# Reading a nanobody interface on a bacterial malonyltransferase

The surface this nanobody covered was mostly helical, with small nonpolar patches set among acidic side chains, amides, a tryptophan and a lysine. It belonged to an [acyl-carrier-protein] S-malonyltransferase from Gammaproteobacteria, an enzyme of fatty acid synthesis.

Target sequence: MKKFAMVFPGQGSQSVGMLAELATEYPIIIETFNQASDVLGYDLWKLVQQGPAEELNKTWQTQPALLAASVAIYRVWQENILI

Starting nanobody: QVQLVESGGGLVQAGGSLRLSCAASGNIDRSHVVGWYRQTPGSQRELVATIIIFRDGSAGNTNYVDSVKGRFTISGDNAKNTVYLQMSSLKPEDTAVYYCNLVYYDARLGRDINYWGQGTQVTVSS

Folding the sequences together gives this model.
């Protein structure tokens, strides 16, 4: 079994429009944000795509946005590399 | 269940314009991707453009393949549940059947769910 580690970005690496191009190729990215939105009670994906950056940069938005982004990237890797 | 109906295809001279429409019926209470693809006989369908549609039906980010950048524009009309492809500066190589696609990931099934329209013919004469 090959050993590897996955590293995930911390606060400050979020940006308006992040993952937009990749999400058109891998719909699981959008669905991961839909799942986060269901828990949060607002549309996290829309916030990440359209901002405003001022709102996205607030800690209580940044943390779920980066967690959802990290989980989404991991899911893309898991679904597409292992197949 | 979602149904997609394309319209707006036809015959046009090179340098001309057409606007394709993709009207969606049915409800998706989730963000998803709508795309236009095209296909010539003997080839696989190829992507032309995509647009993200948010949960509230509003339109988000667009992407285009290089061969159509600056000539084609994809857009959405939330009120009509319709996505458009405005094609300008048409070339004979744009001749194809154009298909509308709607895709989302179904977490219960663990896979993408794709809906396709029946296609609309675009013919560009030289």
């Amino acid at each position: 079994m090959k050993k590897f580690a996955m590293v995930f970005p911390g606060q400050g690496s979020q940006s308006v429009g992040m993952l937009a191009e990749l999400a058109t190729e891998y719909p699981i990215i959008i669905e991961t944000f839909n799942q986060a939105s269901d828990v949060l009670g607002y549309d996290l994906w829309k916030l990440v795509q359209q901002g405003p950056a001022e709102e996205l940069n607030k800690t209580w938005q940044t943390q779920p946005a980066l967690l959802a982004a990290s989980v989404a990237i991991y899911r893309v890797w898991q679904e597409n590399i292992l197949i | 269940q979602v149904q997609l109906v394309e319209s707006g295809g036809g015959l046009v001279q090179a340098g001309g314009s057409l606007r394709l429409s993709c009207a969606a019926s049915g409800n998706i209470d989730r963000s998803h991707v709508v795309g236009w693809y095209r296909q010539t006989p003997g080839s696989q369908r190829e992507l032309v453009a995509t647009i993200i549609i948010f949960r509230d039906g509003s339109a988000g980010n667009t992407n285009y393949v290089d061969s159509v950048k600056g000539r084609f524009t994809i857009s959405g009309d939330n009120a009509k549940n319709t996505v458009y492809l405005q094609m300008s500066s048409l070339k004979p190589e744009d001749t194809a059947v154009y298909y509308c696609n709607l895709v989302y990931y179904d977490a219960r099934l663990g896979r993408d769910i794709n809906y396709w329209g029946q296609g609309t013919q675009v013919t560009v004469s030289s």

Residues are numbered sequentially along each chain, without an antibody numbering scheme. Every structure and binding outcome here was a computer prediction, and none was measured.

At the start, the binder's CDR1 faced target residues E31, N34 and D38, its CDR2 reached from T24 to the stretch around W45 and K46, and its CDR3 lay over P27. Each design made a single substitution in the current lead, initially the starting nanobody, and was compared with it.

## Y105->I

In CDR3, the binder's Y105 rested against target P27, I28 and E31 and hydrogen-bonded to E79. Isoleucine left predicted binding about the same, and the lead stayed. It touched P27, I28 and E31 without the hydrogen bond, suggesting that nonpolar coverage mattered more here than the hydroxyl.

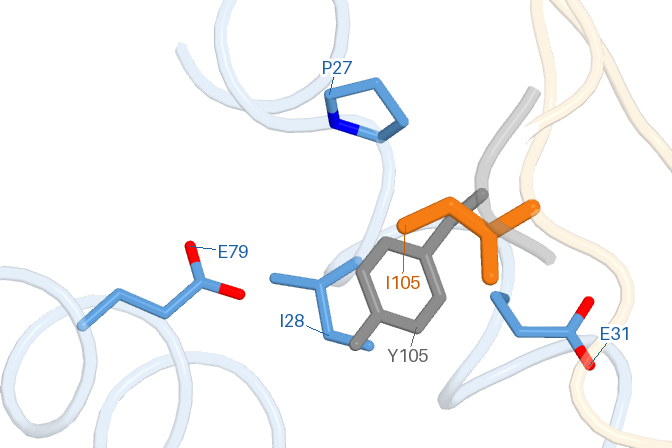
Y105->I beside target P27, I28, E31 and E79, with the old side chain in gray, the new one in orange and target residues in blue. In every panel, a dashed line is a polar contact in that particular model; the text follows the consensus of the predictions, so the two can differ.

## T50->V

The binder's T50, in CDR2, lay against target T24. Valine was expected neither to help nor to hurt, and was not kept. Nearly the same shape as threonine, it preserved that contact, so the hydroxyl seemed dispensable.

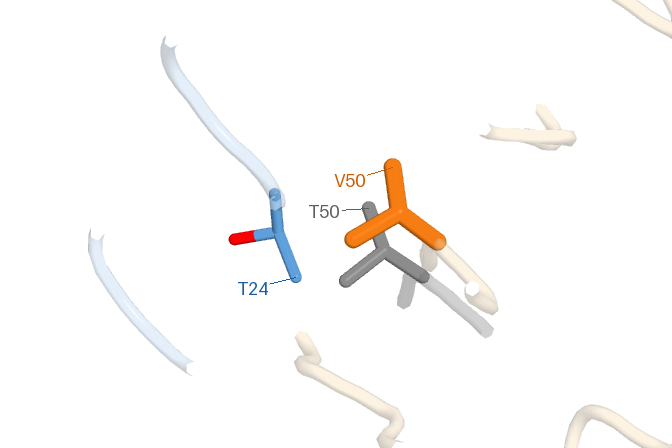
T50->V next to target T24.

## S31->T

The binder's S31, in CDR1, made a backbone hydrogen bond to target N34. Threonine was predicted to weaken binding and was dropped. It touched target I30 instead, while the binder's neighboring R30 lost its contact with N34 and its salt bridge to D38. The extra methyl group may have nudged the loop out of position.

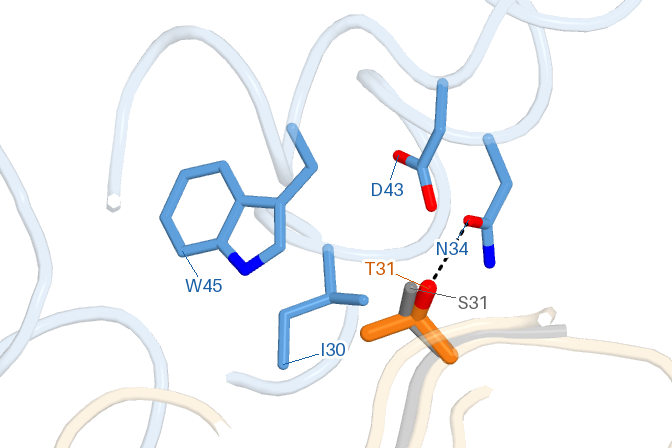
S31->T with target I30, N34, D43 and W45.

## D56->S

In CDR2, the binder's D56 formed a salt bridge with target K46. Serine made a far poorer predicted binder and was discarded. The complex could no longer be modelled reliably, so there were no new contacts to read. Serine is short and uncharged, and losing the charge pair was the likeliest cause.

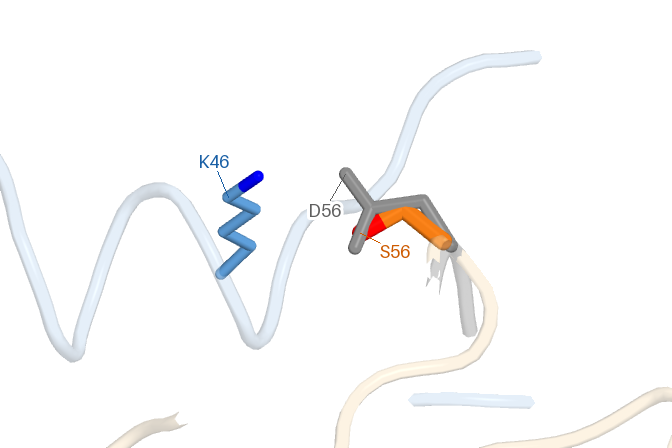
D56->S near target K46, with the variant overlaid on the earlier design's pose.

## D112->W

The binder's D112, in CDR3, touched target P27. Tryptophan was expected to hurt, and the lead stood. The large ring spread over target P27, I28 and E31, but the binder's Y105 lost its contact with P27. It may have been competing for a patch that was already occupied.

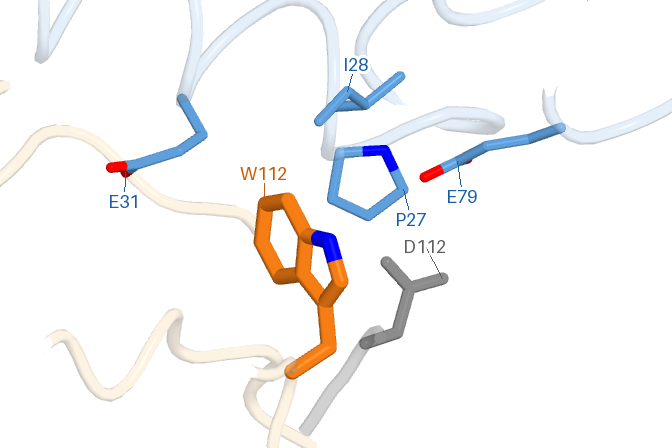
D112->W with target P27, I28, E31 and E79.

## R55->K

The binder's R55, in CDR2, paired with target D38 and leaned on D43. With lysine, predicted binding hardly moved, and arginine stayed. The lysine lost the salt bridge and only grazed D43, so that charge pair appeared not to be essential in this design.

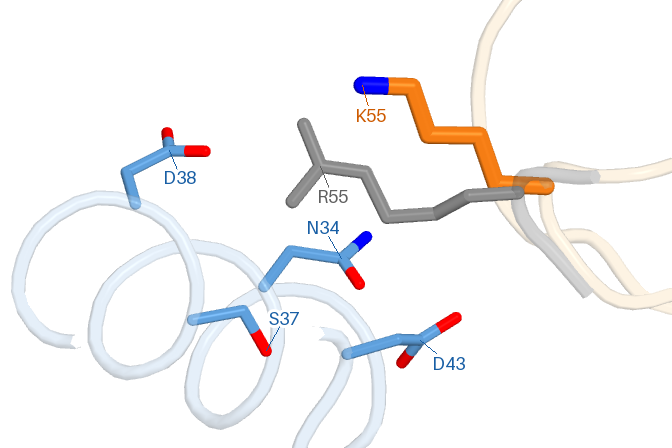
R55->K among target N34, S37, D38 and D43.

## T50->R

Next, the binder's T50, in contact with target T24, became arginine. This was an equally good predicted binder and was not adopted. Arginine kept the contact and added a hydrogen bond to the T24 backbone, but the binder's S31 lost its bond to target N34, and its I52 left target W45. Gains and losses may have cancelled.

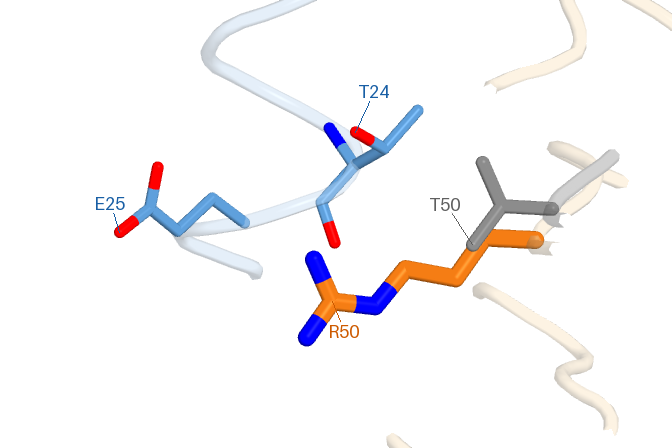
T50->R beside target T24 and E25.

## R30->K

In CDR1, the binder's R30 touched target E31 and N34 and formed salt bridges with E31 and D38. Lysine had little predicted effect, leaving the lead in place. It retained only the bridge to E31, which suggested that a positive charge near these acids could suffice without all of arginine's contacts.

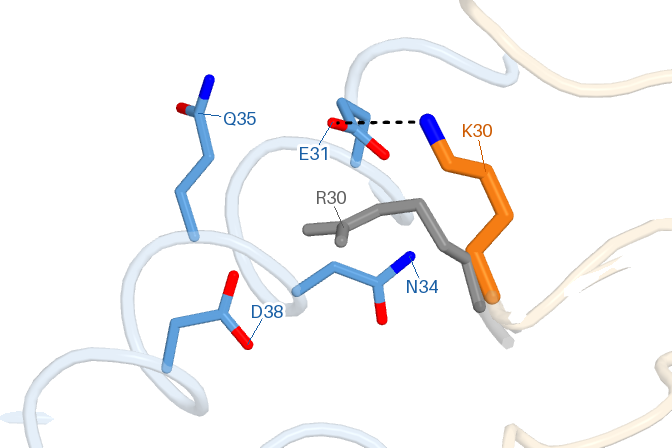
R30->K facing target E31, N34, Q35 and D38.

## Y104->R

The binder's Y104, in CDR3, only brushed target P27. Arginine was predicted to strengthen binding, and this design became the current lead.

The new side chain was just as peripheral. Elsewhere, the binder's R55 gained hydrogen bonds to the side chain and backbone of target N34 and a contact with S37, while binder V33 and T50 drew away from target T24. The benefit may have come from a shift in how the loops sat, or from added positive charge near an acidic surface.

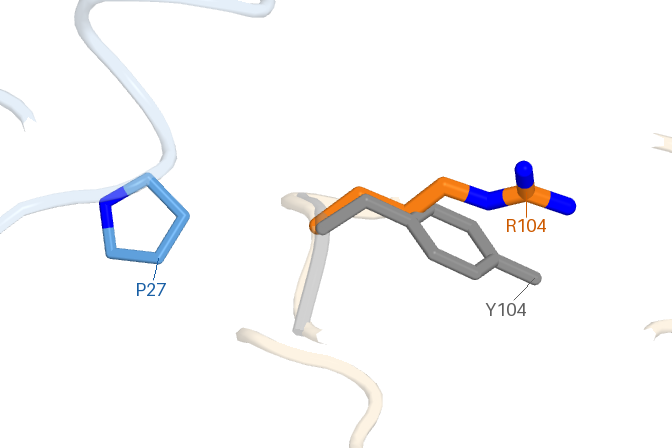
Y104->R near target P27.

## I52->L

In CDR2, the binder's I52 sat against target T24 and W45. Leucine gave a better predicted binder and was carried forward alongside R104. It kept W45 and traded T24 for Q49. Leucine branches one carbon farther from the backbone than isoleucine, which plausibly fitted the space beside the target's tryptophan better.

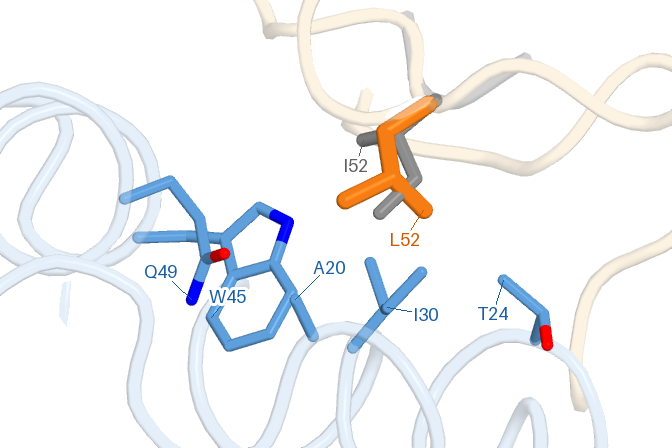
I52->L with target A20, T24, I30, W45 and Q49.

## V103->R

The binder's V103, in CDR3, lay on target P27. Arginine was expected to make no real difference and was set aside. It still touched P27 and added a hydrogen bond to the backbone of target E25. Such an exposed bond may gain little, since water can satisfy the same groups.

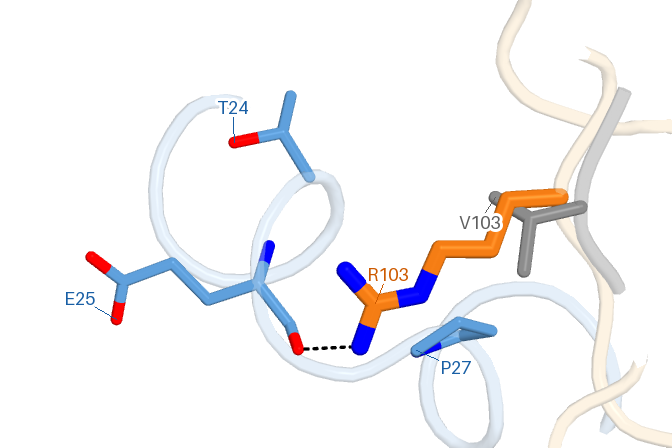
V103->R beside target T24, E25 and P27.

## L109->E

The binder's L109, also in CDR3, had no consistent contact with the target. Glutamate left predicted binding essentially unchanged and was not retained. It found no partner either, as would be expected of a position away from the interface.

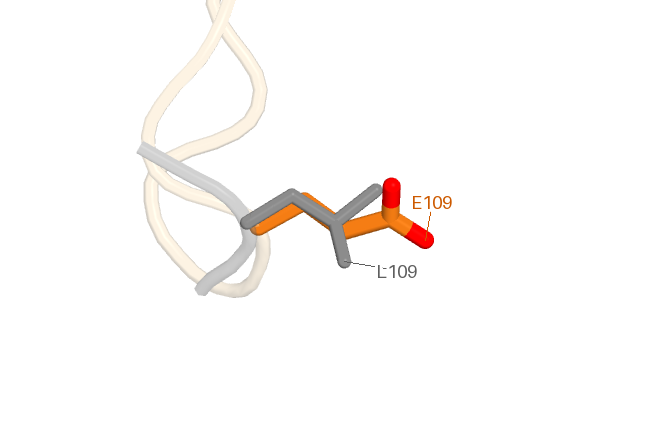
L109->E, with no target residue close enough to draw.

## F54->W

In CDR2, the binder's F54 nestled against target W45, K46, Q49 and Q50. Tryptophan was predicted to weaken binding sharply, so phenylalanine stayed. The bigger ring reached the same residues, but binder L52 lost target Q49, and the binder's framework residue N61 lost target A20. The added bulk probably pushed nearby parts of the binder off the surface.

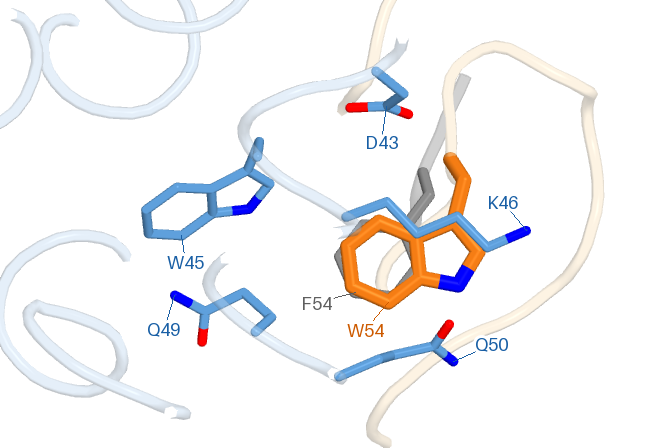
F54->W with target D43, W45, K46, Q49 and Q50.

## Y105->D

In the current lead, the binder's Y105 covered target P27, I28, E31 and E79, still hydrogen-bonding to the last. Aspartate was expected to hurt badly and was rejected. No dependable bound arrangement emerged. Isoleucine had been tolerated here, so the likely trouble was removing nonpolar cover while placing a negative charge near the target's glutamates.

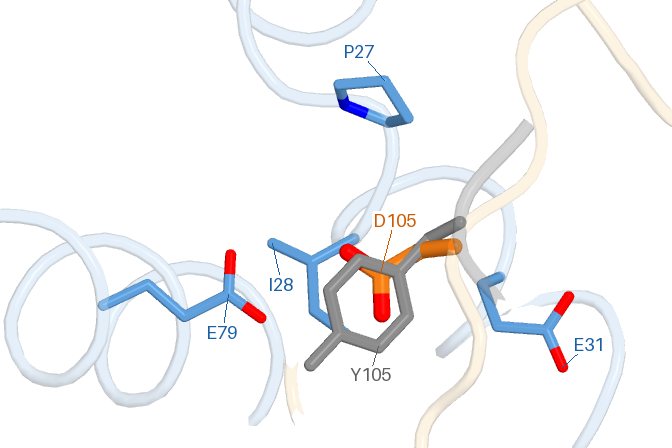
Y105->D with target P27, I28, E31 and E79.

## F54->Y

The binder's F54, set against target W45, K46, Q49 and Q50, next became tyrosine. The result was a poorer predicted binder, and the lead held. Tyrosine kept those contacts and added a hydrogen bond to Q50, yet binder L52 lost target W45 and Q49, and binder N61 lost target A20. Even a hydroxyl seemed enough to disturb the surrounding fit.

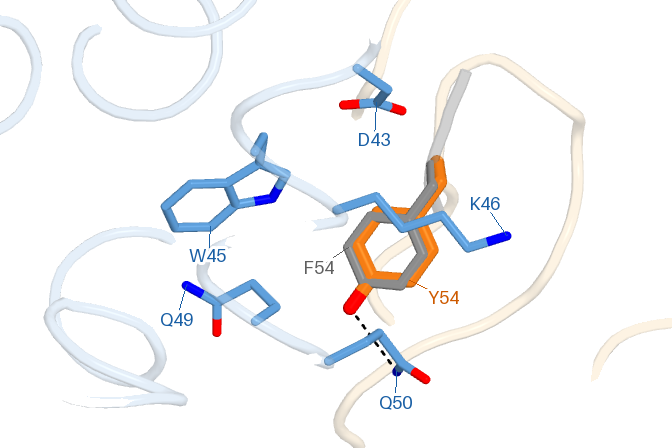
F54->Y with target D43, W45, K46, Q49 and Q50.

## V34->M

The binder's V34, in CDR1, made no lasting contact with the target. Methionine was expected to help, and it joined R104 and L52 in the current lead. It stayed off the target too, so the contacts did not explain the gain. This position commonly points into a nanobody's core, where methionine might have supported the loops differently.

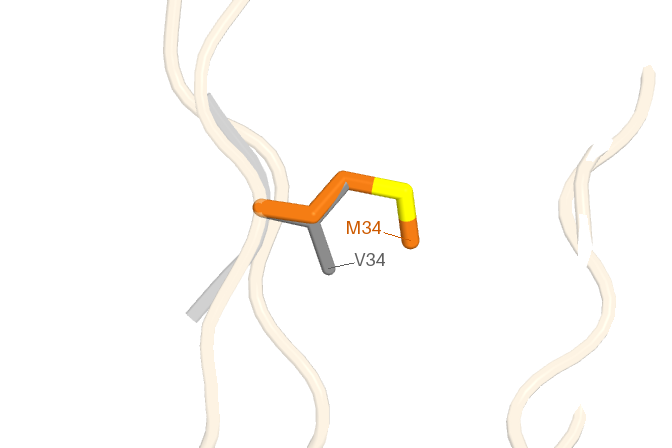
V34->M, with no target residue near enough to be shown.

## F54->I

Isoleucine then replaced the binder's F54, the ring lying against target W45, K46, Q49 and Q50. Predicted binding weakened greatly, and the substitution was dropped. Isoleucine reached only K46 and Q49, and binder L52 again lost target W45 and Q49. With larger, more polar and smaller replacements all faring worse, the site appeared to favor phenylalanine's particular size and flat shape.

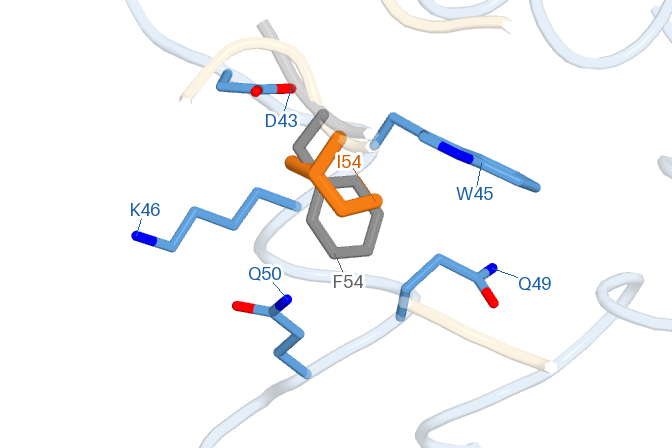
F54->I with target D43, W45, K46, Q49 and Q50.

## V33->P

In CDR1, the binder's V33 made only glancing contact with target A23, T24 and I30. Proline produced a much poorer predicted binder and was not kept. It settled against I30, but binder L52 lost target W45 and Q49, and binder R55 lost a hydrogen bond to target N34. Proline restricts the backbone and lacks an amide hydrogen, so it may have distorted the structure supporting CDR2.

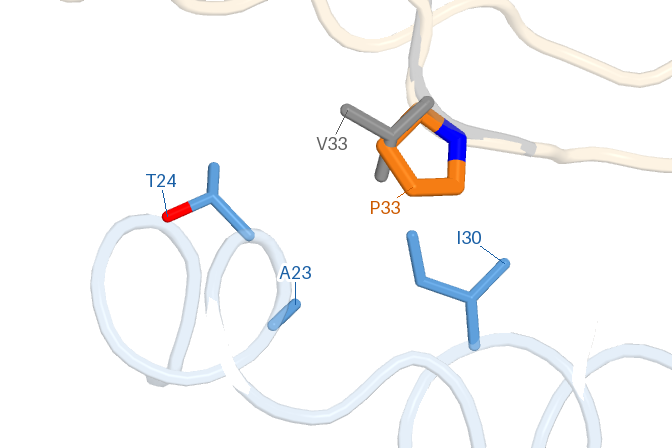
V33->P beside target A23, T24 and I30.

## R30->K in the current lead

The binder's R30, bridging to target E31 and D38 and touching N34, was again changed to lysine. Predicted binding was once more about level, and arginine remained. This time lysine paired with D38 and kept the N34 contact. Either acid seemed an adequate partner.

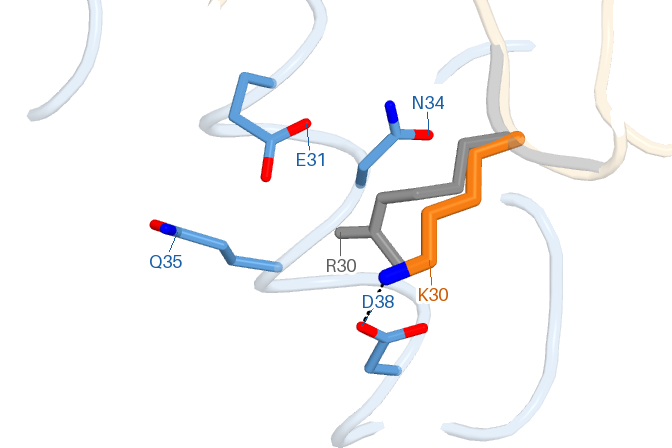
R30->K in the current lead, with target E31, N34, Q35 and D38.

## The final design: V34->M + I52->L + Y104->R

The best design overall carried these three substitutions. It was a far better predicted binder than the starting nanobody, and its interface was modelled with confidence. Of the changed residues, only L52 sat firmly on the target, touching A20, W45 and Q49 in the final model.

Final sequence: QVQLVESGGGLVQAGGSLRLSCAASGNIDRSHVMGWYRQTPGSQRELVATILIFRDGSAGNTNYVDSVKGRFTISGDNAKNTVYLQMSSLKPEDTAVYYCNLVRYDARLGRDINYWGQGTQVTVSS

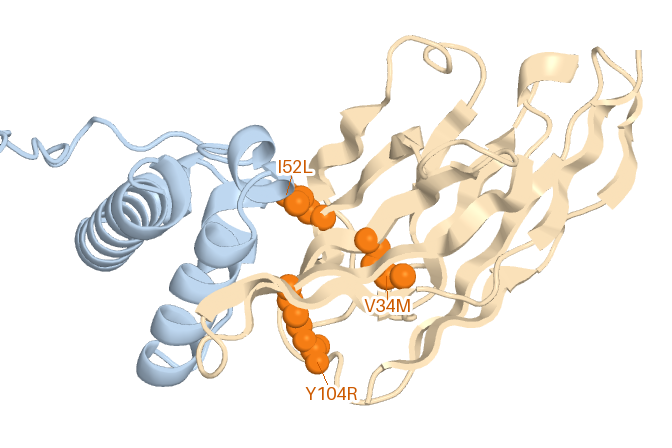
The whole final complex, with the target in pale blue, the binder in pale orange and side chains that differ from the start as orange spheres.

## What this target wants from a binder

The predictions favored a closely fitted CDR2: phenylalanine at binder position 54 against target W45, K46, Q49 and Q50, leucine beside it at 52, and aspartate at 56 to pair with K46. In CDR3, they favored a sizeable side chain with nonpolar surface at 105, either tyrosine or isoleucine, over target P27 and I28.

Near target E31 and D38, arginine and lysine served about equally at binder positions 30 and 55, although lysine at 55 was tried only before R55 gained its bonds to target N34. Binder positions 50, 103 and 109 tolerated the changes tried. Methionine at 34 and arginine at 104 were expected to help despite little or no direct contact.

The predictions argued against resizing the binder's F54 or giving it a hydroxyl, removing the charge at 56, and placing an acid at 105. They also disfavored proline at 33, threonine at 31 and tryptophan at 112. An added hydrogen bond or a broader contact brought no predicted gain in the designs where neighboring residues lost their hold.